# Fitting a nanobody to a DUF3887 protein from Pedobacter

The site on this DUF3887 domain-containing protein from Pedobacter posed a problem of mixed chemistry. Helical methionines and valines offered greasy surface, while neighboring strands and loops presented carboxylates and backbone groups that needed water or hydrogen-bonding partners. The binder, a 116-residue nanobody, had to accommodate both.

Target sequence: MKRIIVVGLLSFISLTSFGQDKKVDELLNRWRDCFNKQDYKSAYELYTLGYKQKVSEGVVTKQMKEVYNMMGKLKSIKFVSYKDYVYKYTFYSKANHIEGDVSIVVSKDYQLGYLSFDSIGGTDDPPPIAN

Starting nanobody: QVQLQESGGGLVQAGGSLRLSCAASGNITRNFWMGWYRQAPGKEREFVAGIFGRSTNYADSVKGRFTISRDNAKNTVYLQMNSLKPEDTAVYYCAATRFSPLITYWGQGTQVTVSS

Predicted complex (target, then binder):
């Protein structure tokens, strides 16, 4: 049962998890949609001015292309937590059988300052060695 | 700092098998993606297979024939290559990518030659 907080001035009744922000969800979904279409120019425009002053579009394009080759299309983005200014989500791509976490830092005007991936698990049995 | 050492390349007849190994030294954490790329003469380097935690993925040209796996105790990633074809001839490179910050480490490569 999600906690409902009512305050006598401006109240925020939420059906989302604690720390979840719908605008942050939408930002990540926009990034994912750009990423899945391999539209790295549009994905780059979702980042803060500060980030773009440090990292060129060409670098981001090359990096995102590498990540796309590693991960494939990202699906099933689900909020996990907000801690220490970091929003964490899980993702899953059934086509590529990839699952993991994506962590983002978001500016006050809802631009990406940071985005990174982490794995889940790592104890699958290896396939038999043929030689 | 991460160092990668490939082994297991060589000459094999079409239809045969090879198993490549990539031994990693240094601190490999669960947020590292590990994978294999290959480069044939006159072509750009292309993705072959990747492993990220328990998740794996493959280029379409190798699905069903190649299998990537990881031995965490040995800090080693493997590429089992079955039903090899002449078009699989290339230098195969191991890669390890850390996402925060985004840095990719590369091995020196190992030659795989598939004769018809």
């Amino acid at each position: 049962m999600k906690r409902i907080i009512v305050v006598g001035l401006l109240s925020f009744i939420s059906l989302t998890s604690f720390g979840q922000d719908k605008k942050v969800d939408e930002l990540l979904n926009r990034w994912r949609d750009c990423f899945n279409k391999q539209d790295y120019k549009s994905a780059y425009e979702l980042y803060t001015l500060g980030y773009k002053q440090k990292v060129s579009e060409g670098v981001v394009t090359k990096q995102m292309k590498e990540v796309y080759n590693m991960m494939g299309k990202l699906k099933s983005i689900k909020f996990v937590s907000y801690k220490d200014y970091v929003y964490k989500y899980t993702f899953y791509s059934k086509a590529n059988h990839i699952e993991g976490d994506v962590s983002i830092v978001v500016s006050k005007d809802y631009q990406l300052g940071y985005l990174s991936f982490d794995s889940i698990g790592g104890t699958d049995d290896p396939p038999p060695i043929a030689n | 700092q991460v160092q990668l050492q490939e082994s297991g390349g060589g000459l094999v007849q079409a239809g045969g098998s090879l198993r490549l190994s990539c031994a990693a030294s240094g601190n490999i954490t669960r947020n590292f993606w590990m994978g294999w790329y290959r480069q044939a003469p006159g072509k750009e380097r292309e993705f072959v297979a990747g492993i990220f935690g328990r998740s794996t993925n493959y280029a379409d040209s190798v699905k069903g024939r190649f299998t990537i796996s990881r031995d965490n105790a040995k800090n080693t990633v493997y590429l089992q290559m079955n039903s090899l074809k002449p078009e699989d001839t290339a230098v195969y490179y191991c890669a390890a990518t850390r996402f925060s910050p985004l840095i990719t480490y590369w091995g020196q490569g190992t030659q795989v030659t598939v004769s018809s």

Every structure and outcome described here was computed, and none was measured. Residues are numbered sequentially along each chain, not by an antibody scheme. A script chose the replacements, building each candidate on the current lead, which at first was the starting nanobody.

## 1. Positions 53 and 99

The first candidate changed G to S at position 53 in CDR2 and F to Q at position 99 in CDR3. The glycine had grazed target S119, while the phenylalanine had rested against target V67, M70, M71 and F117.

It scored below the current lead and yielded no reliable binding geometry. A polar amide probably suited that greasy patch poorly, although the serine may have contributed.

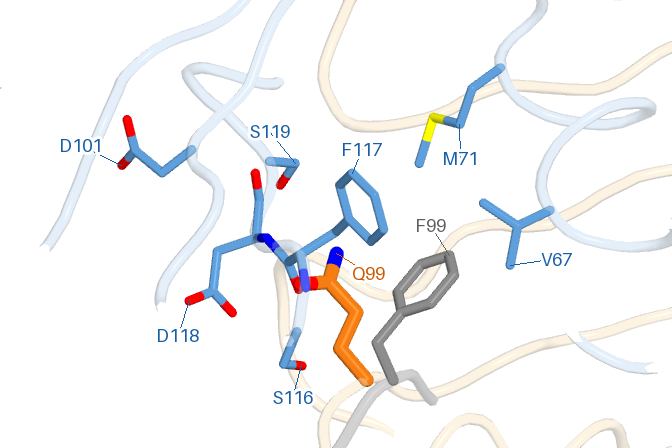
F to Q at position 99, overlaid on the earlier pose near target V67, M71 and F117, with the old side chain gray, the new one orange and target residues blue. Here and below, any dashes link polar atoms that lie close in one sampled model; the text follows the consensus of the predictions, so the two can differ.

## 2. Positions 30, 33 and 99

Three replacements came together: R to T at position 30, W to I at position 33 and F to Y at position 99. In CDR1, the backbone of R30 had hydrogen-bonded to target S119, and W33 had touched target M70. Binder F99 had occupied the hydrophobic patch.

The result was a poorer predicted binder with an uncertain placement. Burying a tyrosine hydroxyl or losing the indole surface could each have been costly.

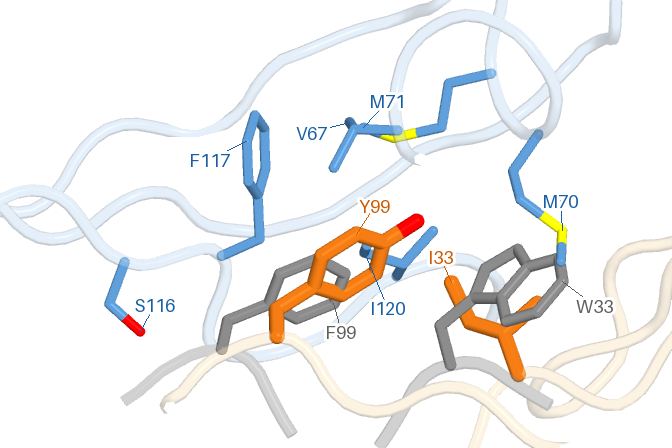
F to Y at position 99 and W to I at position 33, near target V67, M70 and F117.

## 3. Positions 31, 33 and 57

This candidate combined N to R at position 31, W to L at position 33 and N to F at position 57. Binder N31 had hydrogen-bonded to target D118, W33 had met target M70, and N57 in CDR2 had bonded to the backbone of target N69.

The set was predicted to destabilize the complex, and no dependable pose emerged. A phenyl ring could not reproduce an asparagine's hydrogen bond, which was one possible cause among several.

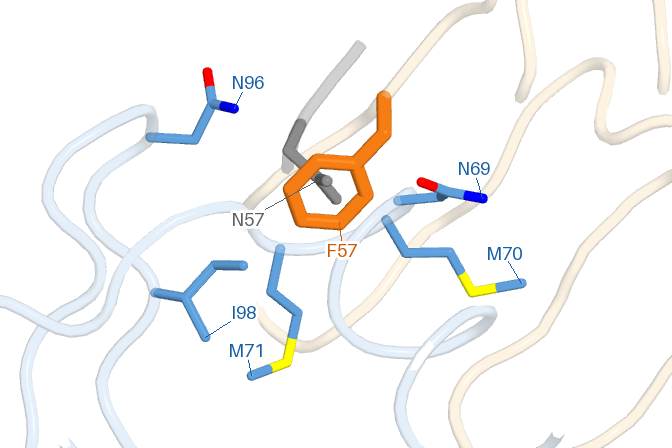
N to F at position 57, near target N69, M70 and N96.

## 4. Positions 33, 55 and 57

The replacements were W to F at position 33, S to F at position 55 and N to I at position 57. Binder W33 had contacted target M70. The serine had touched target I98 and, like the asparagine, had bonded to target backbone, at H97 and E99 for the former and N69 for the latter.

The candidate scored below the current lead, its orientation unresolved. Removing both polar CDR2 side chains may have left target backbone groups without partners.

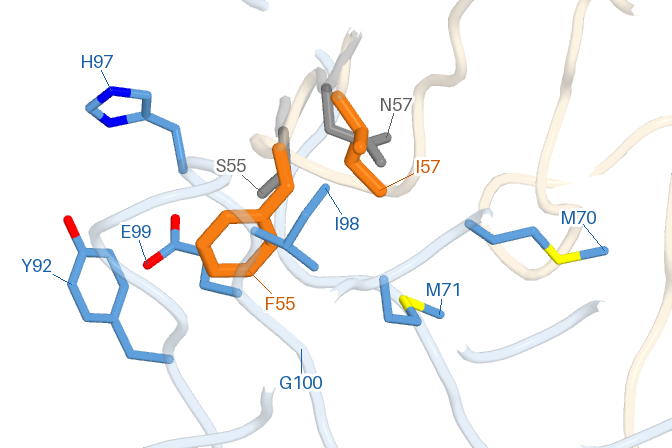
N to I at position 57 and S to F at position 55, overlaid on the earlier pose near target M70, H97 and E99.

## 5. Positions 99 and 100

CDR3 received F to W at position 99 and S to T at position 100. The phenylalanine had lain against target V67, M70, M71 and F117, and the serine had brushed target Y114 and S116.

This was a poorer predicted binder that could not be placed with confidence. Both side chains grew, so crowding was a plausible explanation.

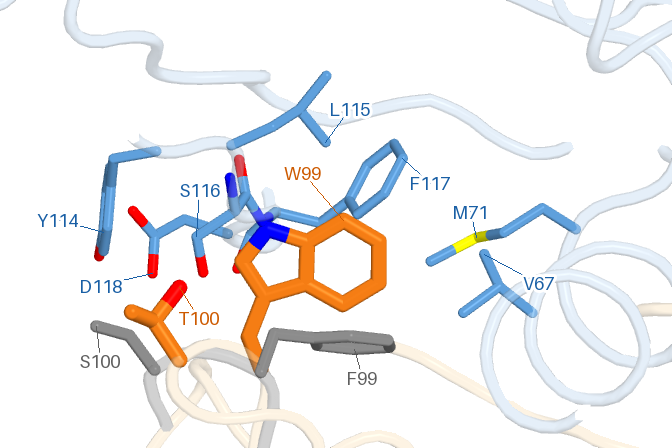
F to W at position 99 and S to T at position 100, overlaid on the earlier pose near target V67, S116 and F117.

## 6. Position 54

A single replacement, R to S at position 54, altered the CDR2 residue that had formed a salt bridge with target E99.

It was predicted to destabilize the complex and left no well-defined pose. Serine lacked both the charge and the reach of arginine, so the result suggested that the ion pair helped anchor CDR2.

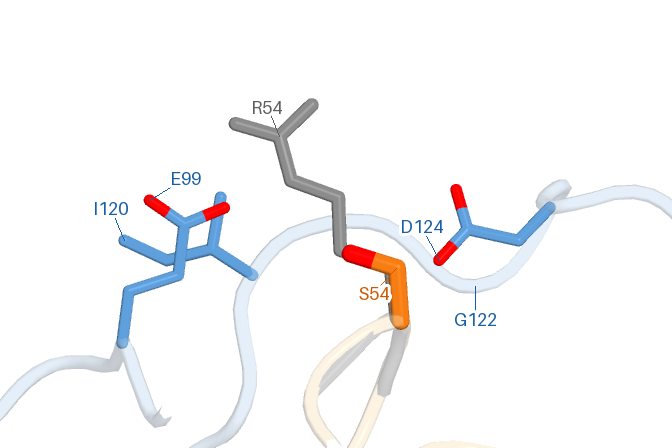
R to S at position 54, overlaid on the earlier pose near target E99 and I120.

## 7. Positions 30 and 52

Here R to T at position 30 accompanied F to K at position 52. The arginine's backbone had bonded to target S119, and the CDR2 phenylalanine had leaned on target M71, D118 and S119.

The pair scored below the current lead, without a trustworthy model of the interface. Any attraction between lysine and target D118 may have been outweighed by the loss of the ring or of the arginine.

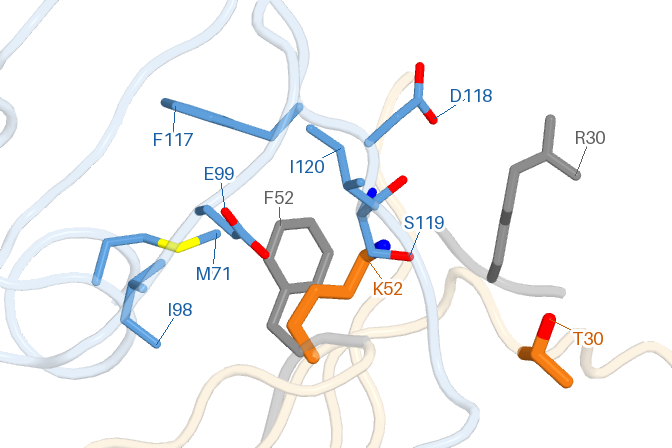
F to K at position 52 and R to T at position 30, overlaid on the earlier pose near target M71, D118 and S119.

## 8. Positions 29 and 52

The next candidate carried T to L at position 29 and F to Y at position 52. The CDR1 threonine had made no lasting contact, whereas the phenylalanine had touched target M71, D118 and S119.

A poorer predicted binder resulted, again with its placement in doubt. Position 52 may have had no room for an added polar group, though an effect of the leucine could not be excluded.

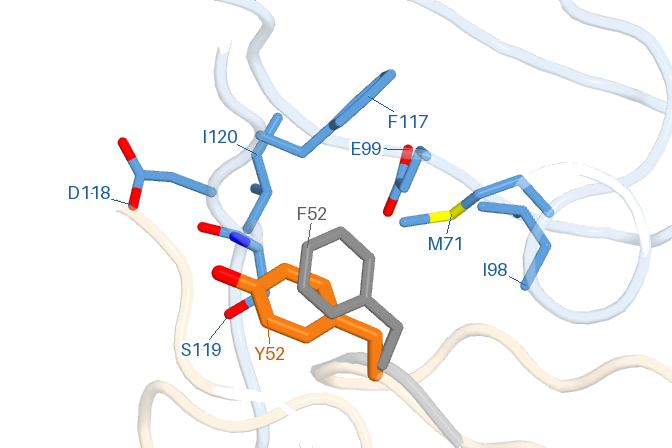
F to Y at position 52, overlaid on the earlier pose near target M71, D118 and S119.

## 9. Positions 33 and 50

W to F at position 33 was paired with G to L at position 50 in CDR2. The tryptophan had touched target M70, and the glycine had had no regular partner.

This candidate was a better predicted binder and became the current lead. The pose shifted, bringing binder F33 against target M70, M71 and F117, and L50 against target M70. Binder R30 gained a salt bridge to target D118 and a backbone-to-backbone bond with target S119, while binder F99 lost touch with target M70.

The smaller ring and added leucine probably fitted the methionines better together. Neither could be credited alone, and F33 had also appeared in the lower-scoring candidate 4.

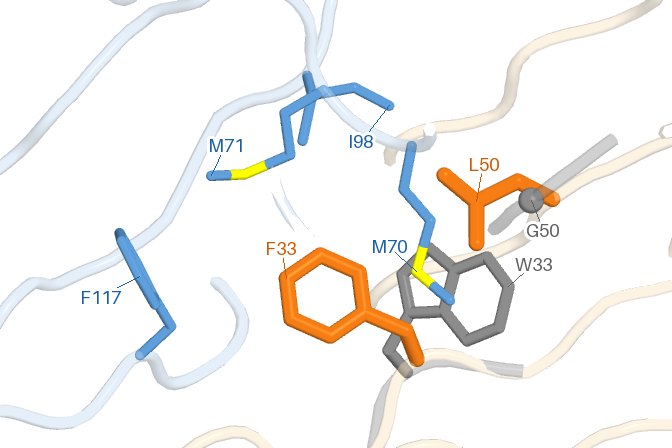
W to F at position 33 and G to L at position 50, near target M70, M71 and F117.

## 10. Positions 29, 31 and 97

The replacements were T to D at position 29, N to G at position 31 and T to V at position 97. Binder T29 had lacked a consistent contact, N31 had lain against target D118, and T97 in CDR3 had touched target M70.

The candidate scored far above the current lead and took its place. Binder V97 kept the M70 contact, G31 skimmed target F117 and D118, and D29 remained unengaged. Binder F33 reached target V67, F99 reached target M64, and R54 formed a backbone-to-backbone bond with target I120, although R30 lost its salt bridge.

Exchanging a hydroxyl for a methyl beside methionine, and clearing space with glycine, may have allowed closer seating. The individual contributions were not separated.

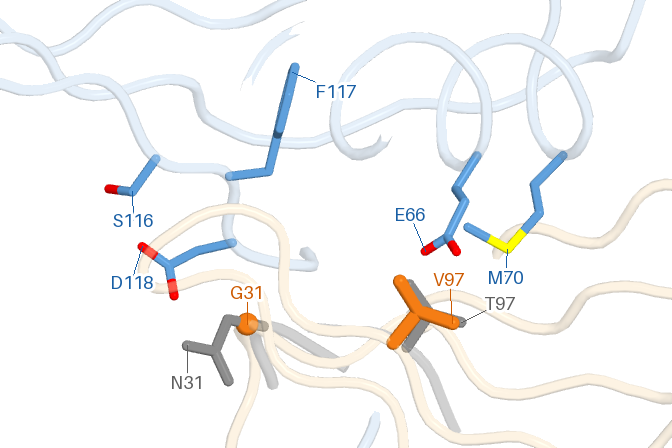
T to V at position 97 and N to G at position 31, near target M70, F117 and D118.

## 11. Positions 31, 50 and 53

Two reversions, G to N at position 31 and L to G at position 50, joined G to R at position 53. Binder G31 had lightly touched target F117 and D118, L50 had met target M70, and G53 had grazed target S119, I120 and G122.

This was a far poorer predicted binder, with no credible pose. It plausibly lost hydrophobic contact while adding bulk where the chains ran close.

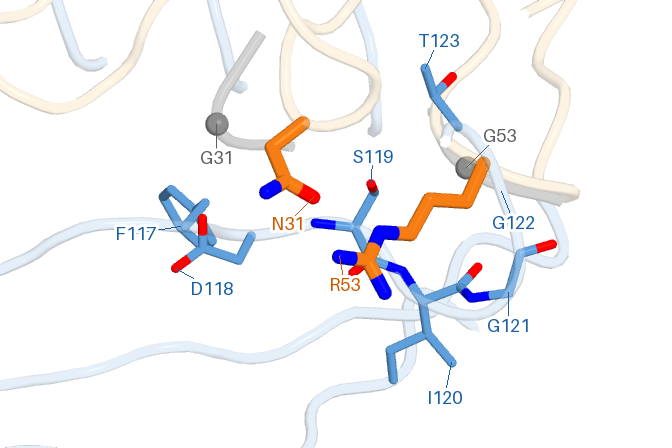
G to R at position 53 and G to N at position 31, overlaid on the earlier pose near target D118, S119 and I120.

## 12. Position 102

The sole replacement was L to P at position 102 in CDR3, where leucine had contacted target V59, K62 and Q63.

It was predicted to stabilize the complex greatly, and this candidate became the current lead. Proline retained the contacts with target V59 and Q63 but not K62, and the backbone of binder R98 gained a hydrogen bond to target Q63. Because proline restricts backbone rotation, it may have held CDR3 in a shape suited to the helix.

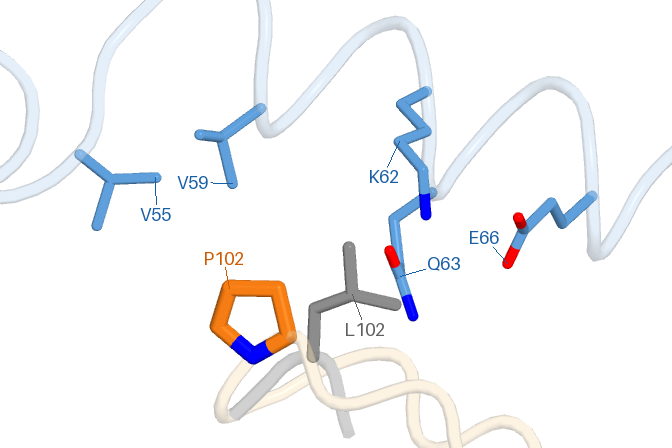
L to P at position 102, near target V59, K62 and Q63.

## 13. Positions 29 and 50

This candidate changed D to E at position 29 and L to W at position 50. The aspartate had had no stable target partner, and the leucine had nestled against target M70 and M71.

It scored far below the current lead. Binder E29 remained unengaged, while W50 touched target M70 and I98 and hydrogen-bonded to the M70 backbone. However, binder F52 lost target F91, and R54 lost its packing and backbone bond with target I120. The bulky indole probably displaced CDR2 at a cost that its new bond could not repay.

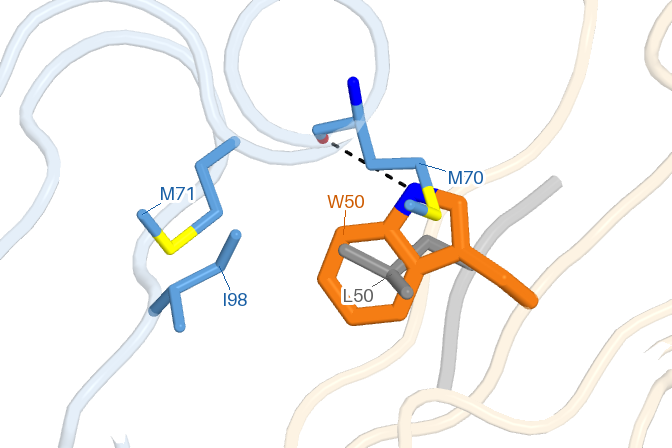
L to W at position 50, near target M70, M71 and I98.

## 14. Position 99

F to I at position 99 was tried alone. By now the ring sat among target W31, Q63, M64, V67, L115 and F117.

The candidate was a poorer predicted binder. Isoleucine kept the other contacts but missed target W31 and L115, suggesting that this pocket required reach and shape as well as hydrophobicity.

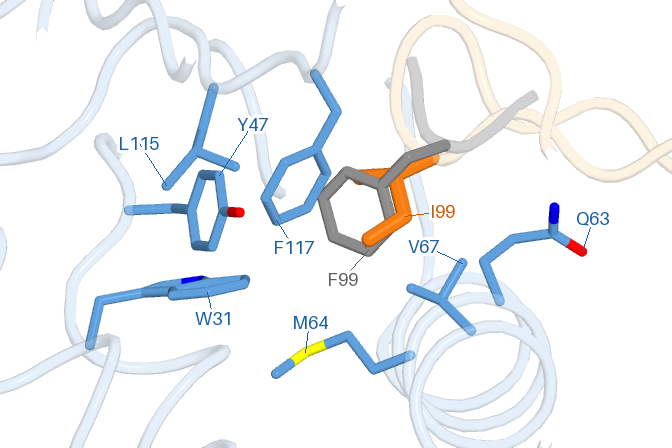
F to I at position 99, near target W31, V67, L115 and F117.

## 15. Positions 29, 99 and 104

The replacements were D to H at position 29, F to D at position 99 and T to E at position 104. Binder D29 had made no persistent contact, F99 had filled the pocket, and T104 in CDR3 had hydrogen-bonded to target Q63.

Together they were predicted to destabilize the complex severely. Binder H29 brushed target P126 and P127, and D99 retained only target F117, bonding to its backbone. Binder E104 paired with target K62 but lay near the like-charged target E66. Binder R30 approached target K88, another like charge, and R54 lost its backbone bond with target I120. Putting a carboxylate in place of the buried ring was probably a major cost, compounded by repulsion.

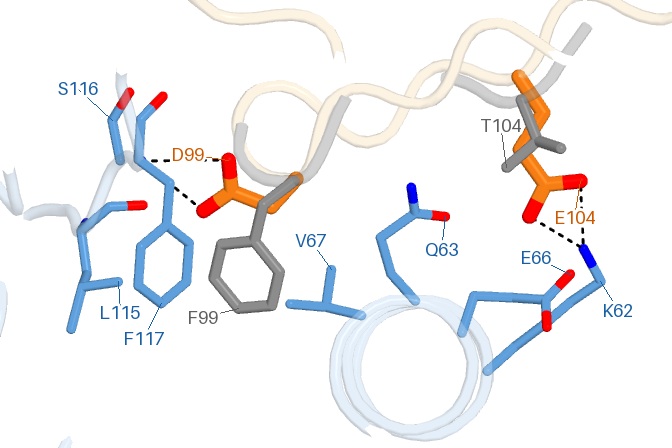
F to D at position 99 and T to E at position 104, near target K62, E66 and F117.

## What the target wanted

Candidate 12 was the best design overall and scored far above the start, with a confidently modelled interface. It carried D29, G31, F33, L50, V97 and P102.

Final nanobody: QVQLQESGGGLVQAGGSLRLSCAASGNIDRGFFMGWYRQAPGKEREFVALIFGRSTNYADSVKGRFTISRDNAKNTVYLQMNSLKPEDTAVYYCAAVRFSPPITYWGQGTQVTVSS

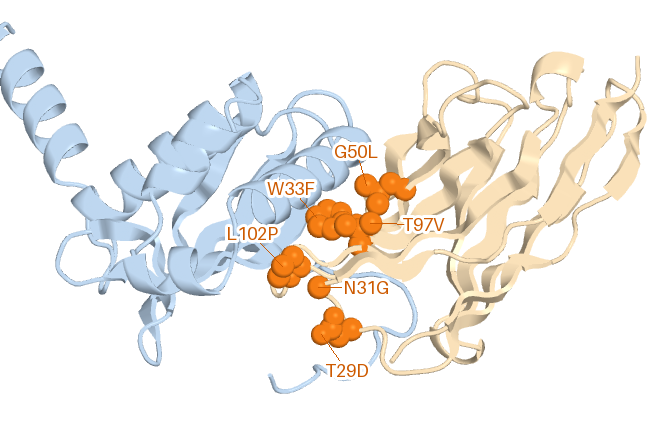
The final complex, with the target pale blue, the binder pale orange and side chains that differ from the start as orange spheres.

The predictions favored a closely fitted hydrophobic center. Binder F99 filled the pocket lined by target W31, M64, V67, L115 and F117. Binder F33, L50 and V97 gathered around target M70 with framework Y37 and F47, while F52 met target F91 and F117.

At the rim, the models favored arginine at binder position 54 for target E99, and proline at 102 beside the helix. They retained small polar side chains at 55 and 57 to bond with target backbone, and glycine at 31 and 53 where the chains ran close. Binder R30 hydrogen-bonded to target S119, S100 to target Y114 and L115, and R98, I103 and T104 to target Q63.

The clearest predicted liabilities were removing the arginine at position 54 and shortening the side chain at 99. Evidence from combined replacements also argued against polar or larger residues at 99, polar groups at 52, tryptophan at 50, and hydrophobic residues in place of the hydrogen-bonding side chains of CDR2.